User: The target is galectin from Lupinus.

Target sequence: MAADEQVQVAVFAQTNLDTRIAFNTPLDITASAFKRDFERVHFTCLPNIGEIQVNGLMVKQKSCFYYLPDSLPLKYAFPGTRSTWFIHVEVRHLKNPCTSTKRK

Starting minibinder sequence: NILNEFFKDIKKIEFDEEFEIDEDDEIDATFYDPENGTTIALVERNGKYYLVLQTEDGIKAKRISEKAAKALMKFFEEQFEEEQ

Here is the predicted structure of the unmutated complex.
């Protein structure tokens, strides 16, 4: 069944935890909404890692990394004809370390 | 898009091995397909490589060659290599 009401784009994401997830996201998604969706997707896909929080989104252009502001629609960070987005995601563990953790 | 083509190709694979991902396994990449309620992971265990399909019905795997696993990782990593 077609999803013409909401166009999708393939996102290939790599985090600072060396995790890698590819999934489809709405074309019109903002950076802030993507952060929330990615947190949910990451936990769904990699429950062993535990809950994470996204601190920032970055794109690489001409060998430089650029943080994306929260209000920015992601499509503006990529060429307008791309059907695939490549994004670097800065995350941190949200897991409470007081749960049965021993030693350091 | 290229990810949708990947999901179509995955549907042609027979995942016939029972599998459970352990904390010691290395998950090299994950492809998330919520439309079909599935997740496909490239998993490395003891020098062996598996495509692991996770659905609401359970977890199944297909052992793949090192060459196939490296090709898949290269596909993913080339999406991230320096843009020109």
């Amino acid at each position: 069944m077609a999803a013409d009401e909401q166009v999708q784009v393939a996102v290939f994401a790599q985090t600072n935890l060396d995790t890698r997830i590819a999934f489809n996201t709405p074309l019109d998604i903002t950076a802030s909404a993507f952060k929330r969706d990615f947190e949910r997707v990451h936990f769904t896909c990699l429950p062993n890692i535990g809950e994470i929080q996204v601190n920032g989104l970055m794109v690489k252009q001409k060998s430089c990394f650029y943080y994306l502001p929260d209000s920015l629609p992601l499509k503006y960070a990529f060429p307008g004809t791309r059907s695939t987005w490549f994004i670097h995601v800065e995350v941190r563990h949200l897991k409470n370390p007081c749960t049965s953790t021993k030693r350091k | 898009n290229i990810l949708n083509e990947f999901f179509k190709d995955i549907k042609k694979i027979e995942f016939d091995e029972e599998f459970e991902i352990d904390e010691d396994d290395e998950i090299d990449a994950t492809f998330y397909d919520p439309e079909n309620g599935t997740t496909i992971a490239l998993v490395e265990r003891n020098g062996k490589y598996y495509l692991v399909l996770q659905t609401e019905d359970g977890i199944k795997a297909k052992r793949i060659s090192e060459k196939a696993a490296k090709a898949l990782m290269k596909f993913f990593e080339e999406q991230f290599e320096e843009e020109q």

All structures and outcomes here are model predictions, not experimental measurements. What happens when the binder takes Leu3Glu, Asp22Ser and Phe31Glu?

Reply: This variant is predicted to bind far worse than the starting design, which remains the incumbent. Binder Leu3 lies against target Ala10, Ala22 and Phe23, binder Phe31 also meets Ala22, and binder Asp22 only grazes the target. The variant has no reliable pose, plausibly because two charged side chains now face a nonpolar patch.

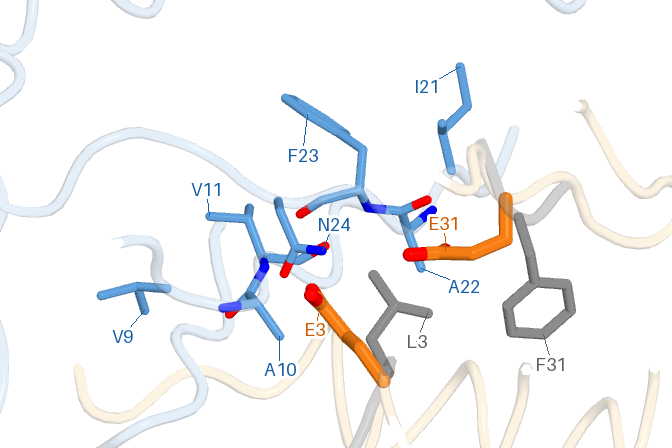
Leu3Glu and Phe31Glu near target Ala10, Ala22 and Phe23, with old side chains gray, new ones orange and target residues blue. Each close-up shows one of several predicted models, with close polar atoms joined by dashes; the text counts only contacts that most of the models share.

User: What about Tyr32Asp, Phe76Tyr and Glu83Asp?

Reply: Predicted binding is greatly reduced, and no convincing complex forms. In the incumbent, Tyr32 pairs its backbone with target Ala22 and rests against target Phe23, Val41, Thr44 and Cys45. A short, charged aspartate probably suits that site poorly, though the other swaps may contribute.

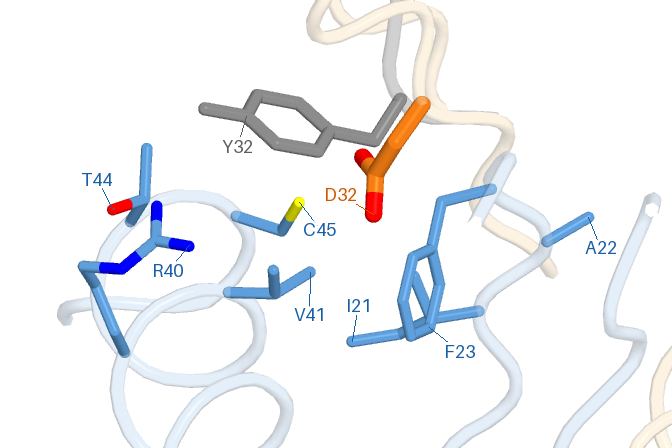
Tyr32Asp beside target Phe23, Val41, Thr44 and Cys45.

User: And Tyr32Met, Phe76Met and Glu82Asp?

Reply: The variant scores below the incumbent. Binder Met32 keeps the backbone pairing but loses target Phe23, while binder Met76 keeps target Phe12 but loses Arg20, Ile21 and Ala22. Flexible methionines may fill these sites less well than rings, even though binder Asp82 now meets target Lys60.

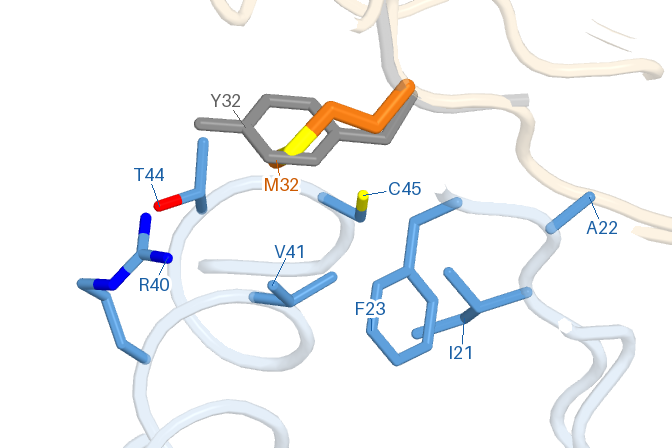
Tyr32Met with target Ala22, Phe23 and Val41.

User: How do Asn1Leu, Asp22Phe and Tyr32Trp fare?

Reply: Predicted binding is reduced. Binder Leu1 trades a hydrogen bond to target Asn24 for contact with Gln8, and binder Phe22 finds no steady partner. Binder Trp32 keeps the tyrosine's contacts except target Thr44. Either loss could matter.

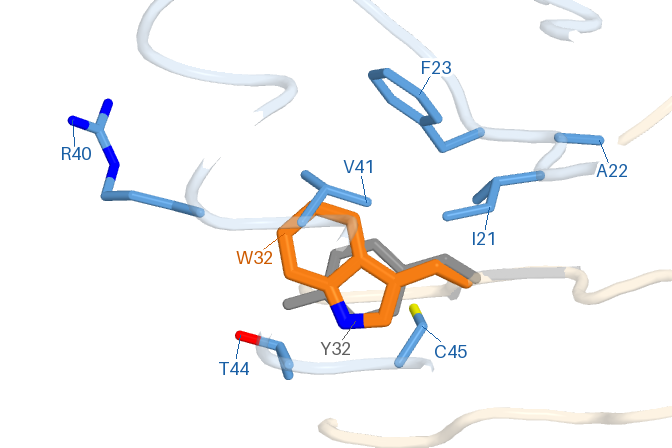
Tyr32Trp among target Phe23, Val41, Thr44 and Cys45.

User: What do Leu3Trp, Tyr32Ala and Phe76Tyr do?

Reply: This variant scores far below the incumbent and cannot be placed with confidence. Tryptophan may crowd the site of binder Leu3, while alanine removes the ring that lies against the target helix at Val41, Thr44 and Cys45. The share of Phe76Tyr is unclear.

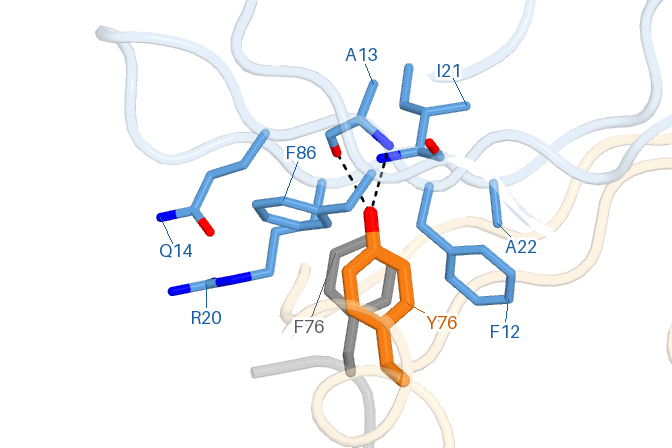
Phe76Tyr near target Phe12, Arg20 and Ile21.

User: What about Phe7Ser, Ile27Leu and Thr30Ala?

Reply: The design is predicted to bind far worse, with no dependable pose. In the incumbent, Ile27 touches target Leu46, and Thr30 pairs its backbone with target Arg20 and Ala22 while touching Cys45. Both are beta-branched, which favors strands, so replacing them may loosen the pairing. Binder Phe7 hardly reaches the target but could support the fold.

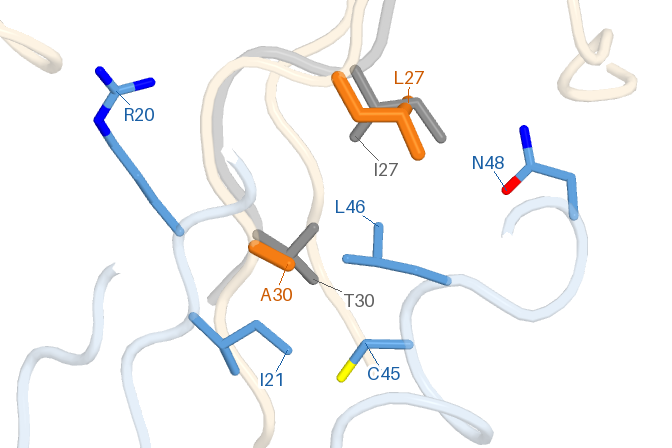
Thr30Ala and Ile27Leu beside target Arg20, Cys45 and Leu46.

User: And Asn1Ser, Tyr32Trp and Phe80Val?

Reply: Predicted binding is about unchanged, so the incumbent stays. Binder Ser1 preserves the hydrogen bond to target Asn24, and binder Val80 exchanges target Ala13, Gln14 and His88 for Phe86. Binder Trp32 again loses target Thr44, so that loss seems tolerable, or is offset by gains such as binder Gln79's backbone hydrogen bond to target Arg82.

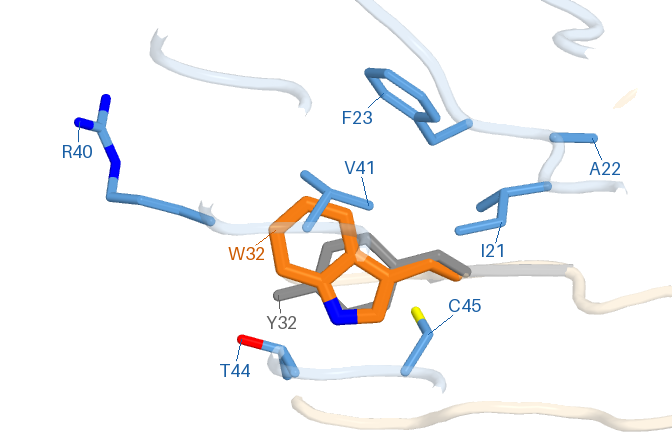
Tyr32Trp with target Phe23, Val41, Thr44 and Cys45.

User: How about Phe31Ile, Gln79Leu and Glu82Ser?

Reply: Predicted binding is sharply reduced. Binder Ile31 scarcely reaches target Ala22, which the ring covers, and binder Phe75 loses target Phe12. These losses may outweigh binder Leu79's added contact with target Phe86. Binder Ser82 gives up only a marginal touch on target Lys60.

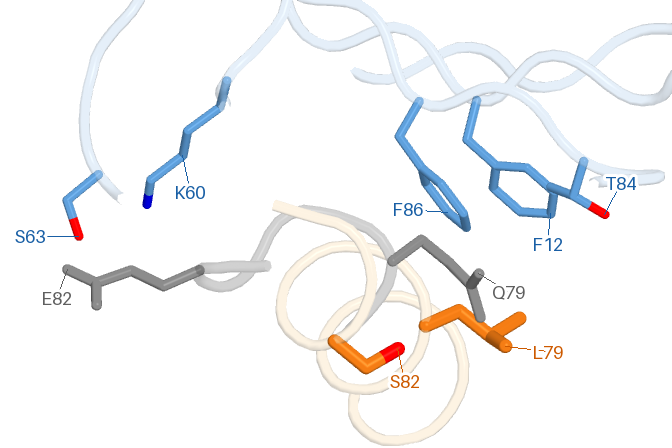
Gln79Leu and Glu82Ser near target Phe12, Lys60 and Phe86.

User: What comes of Asn4His, Phe80Thr and Glu83Trp?

Reply: The variant scores about level with the incumbent and is not kept. Binder His4 retains the hydrogen bond to target Asn24. Binder Thr80 gives up the ring's contacts for target Phe86, and binder Trp83 reaches target Gln61, Pro79 and Arg82. Gains and losses may cancel.

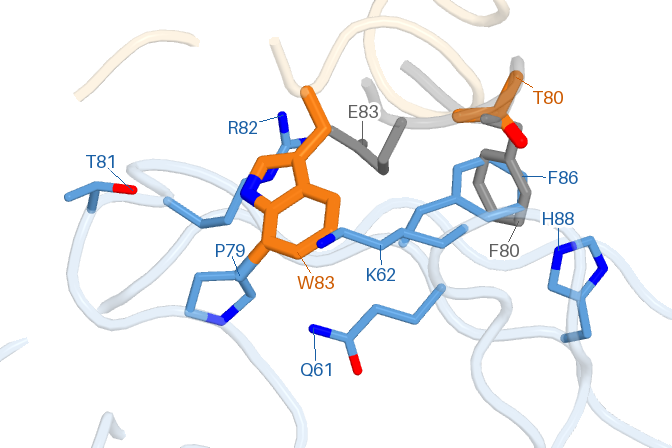
Glu83Trp and Phe80Thr with target Gln61, Pro79, Arg82 and Phe86.

User: And Asn4Leu, Phe76Tyr and Glu83Ala?

Reply: Predicted binding is essentially unchanged, and the incumbent stands. Binder Leu4 loses the hydrogen bond to target Asn24, while binder Tyr76 leaves target Ala22 but bonds to the backbone of Ala13 and Ile21. Tyrosine can fit here, which suggests that its companion swaps drive much of the earlier declines.

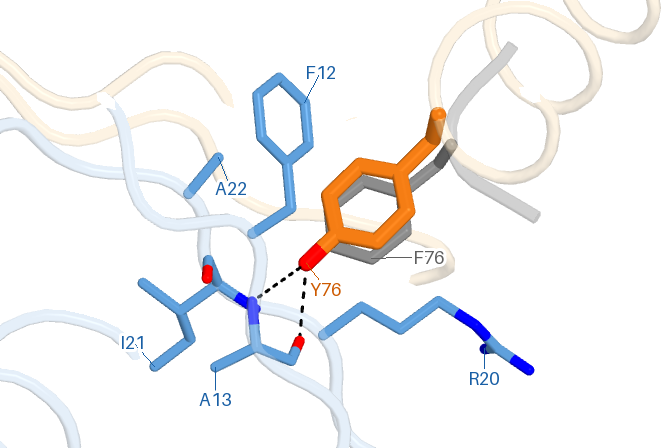
Phe76Tyr beside target Phe12, Ala13, Arg20 and Ile21.

User: What about Tyr32Val, Thr39Phe and Phe80His?

Reply: This one is predicted to bind much worse, and its placement is uncertain. Valine probably cannot span the site of binder Tyr32, and a ring at binder position 39 might crowd target Cys45. Neither can be separated from Phe80His.

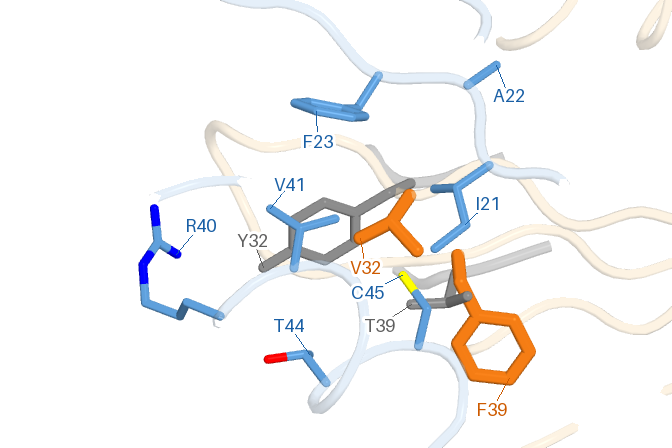
Tyr32Val and Thr39Phe near target Val41, Thr44 and Cys45.

User: How do Phe76Trp, Phe80Glu and Glu83Asn fare?

Reply: Predicted binding is improved, and this variant becomes the incumbent. Binder Trp76 keeps target Phe12, Arg20, Ile21 and Ala22, adds Phe86 and hydrogen-bonds to Gln14, as its larger ring and NH group allow. Binder Glu80 shifts to target Phe86. Binder Asn83, replacing a residue with no steady partner, meets target Arg82, Trp85 and Phe86 and bonds to the Phe86 backbone. The gain may come from this wider grip, with no single swap isolated.

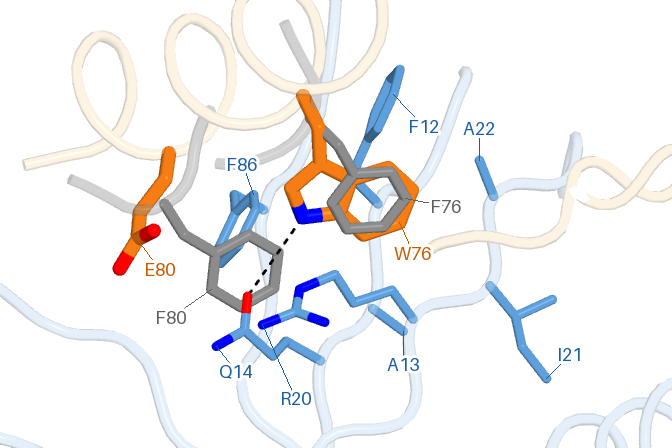
Phe76Trp and Phe80Glu with target Phe12, Gln14, Arg20 and Phe86.

User: What do Asn1Phe, Phe31Ile and Glu80Leu do?

Reply: The variant scores far below the new incumbent. Binder positions 1 and 4 lose their hydrogen bonds to target Asn24, Ile31 again barely reaches target Ala22, and binder Leu3 loses target Ala22 and Phe23. Binder Leu80 adds target Gln14, Ile87 and His88, apparently without compensating. Both Phe31Ile variants fall steeply, suggesting that the ring matters.

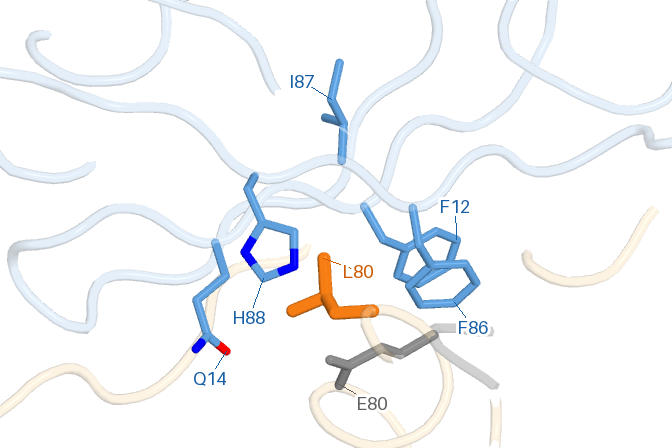
Glu80Leu beside target Gln14, Phe86, Ile87 and His88.

User: And Phe75Asn, Glu82Lys and Asn83Ser?

Reply: Predicted binding holds about steady, so the incumbent stays. Binder Asn75 loses target Phe12, and binder Ser83 loses target Arg82 and Trp85. However, Ser83 still bonds to the target Phe86 backbone, and binder Lys82 keeps the backbone hydrogen bond to target Arg82. Those bonds may matter more than the lost packing.

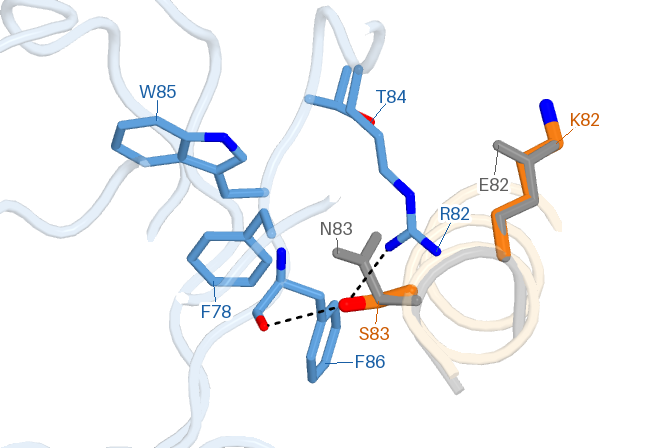
Asn83Ser and Glu82Lys near target Arg82, Trp85 and Phe86.

User: How about Leu3Phe, Ala29Phe and Glu80Tyr?

Reply: The design is predicted to bind far worse. Binder Phe29 gains target Arg20 and binder Tyr80 bonds to target Lys60. Meanwhile binder Phe3, Thr30 and Gln84 lose target Phe12, Ile21 and Lys60 respectively, and binder Trp76 loses its bond to target Gln14. The added rings may push their neighbors out of place.

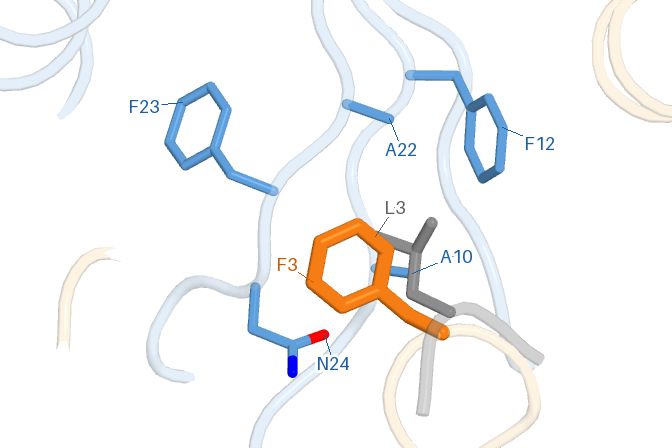
Leu3Phe with target Ala10, Phe12, Ala22 and Phe23.

User: What comes of Glu17Leu, Trp76Tyr and Glu80Tyr?

Reply: Predicted binding is greatly reduced, with no trustworthy pose. Binder Glu17 has no steady target contact to lose. Since tyrosine at binder position 76 is tolerated in an earlier variant, the cause may be giving up tryptophan's reach while adding bulk at position 80.

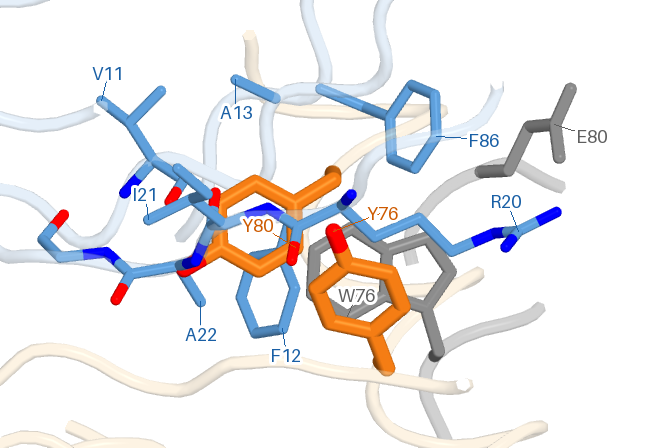
Trp76Tyr and Glu80Tyr near target Phe12, Arg20 and Phe86.

User: And Ile21Tyr, Ala29Ile and Thr39Ile?

Reply: This variant scores above the incumbent and replaces it. Binder Ala29 and Thr39 only graze the target, whereas Ile29 rests against target Arg20 and Ile39 against target Thr44 and Cys45. Isoleucine plausibly fills these gaps while suiting both strands. Binder Tyr21 makes no steady contact, and individual contributions remain unresolved.

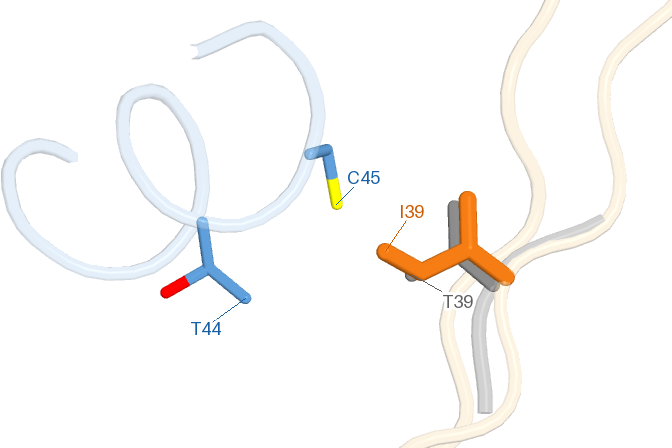
Thr39Ile beside target Thr44 and Cys45.

User: What about Tyr21Phe, Asp22Glu and Gln84Asn?

Reply: Predicted binding is about unchanged, and the incumbent stays. Binder positions 21 and 22 have no steady target contact before or after. Binder Asn84 keeps target Lys60 and bonds to the Ser63 backbone, perhaps balancing binder Glu82's lost bond to target Arg82.

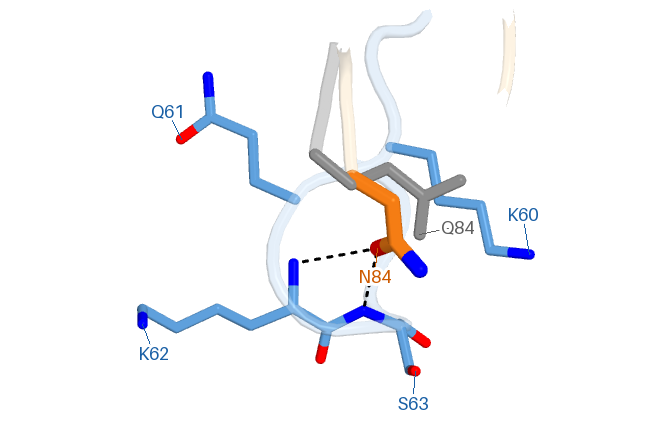
Gln84Asn with target Lys60 and Ser63.

User: Which design is best overall?

Reply: The best is the current incumbent: NILNEFFKDIKKIEFDEEFEYDEDDEIDITFYDPENGTIIALVERNGKYYLVLQTEDGIKAKRISEKAAKALMKFWEEQEEENQ

It carries Ile21Tyr, Ala29Ile, Thr39Ile, Phe76Trp, Phe80Glu and Glu83Asn. It is predicted to bind far better than the start, with a confidently modelled interface.

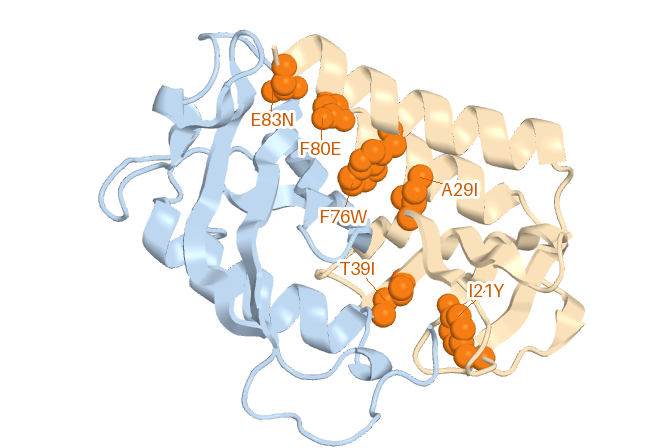
The whole final complex, with the target pale blue, the binder pale orange and side chains that differ from the start as orange spheres.

User: What does this target want from a binder?

Reply: The predictions favor a binder strand whose positions 30 and 32 pair with the backbone of target Arg20 and Ala22. Around it they favor the binder's nonpolar Leu3, aromatic Phe31 and Tyr32, and beta-branched Ile27, Ile29, Thr30 and Ile39, with a small polar residue at position 1 bonding to target Asn24.

On the binder's second helix, they favor Trp76 spanning target Phe12, Gln14 and Phe86, alongside binder Glu80 and a small hydrogen-bonding residue at position 83 for the target Phe86 backbone.

They disfavor charge or large rings at binder position 3, losing the ring at 31, small or charged residues at 32, and leucine or tyrosine at 80 alongside Trp76. Because the swaps come in groups, each preference is an inference.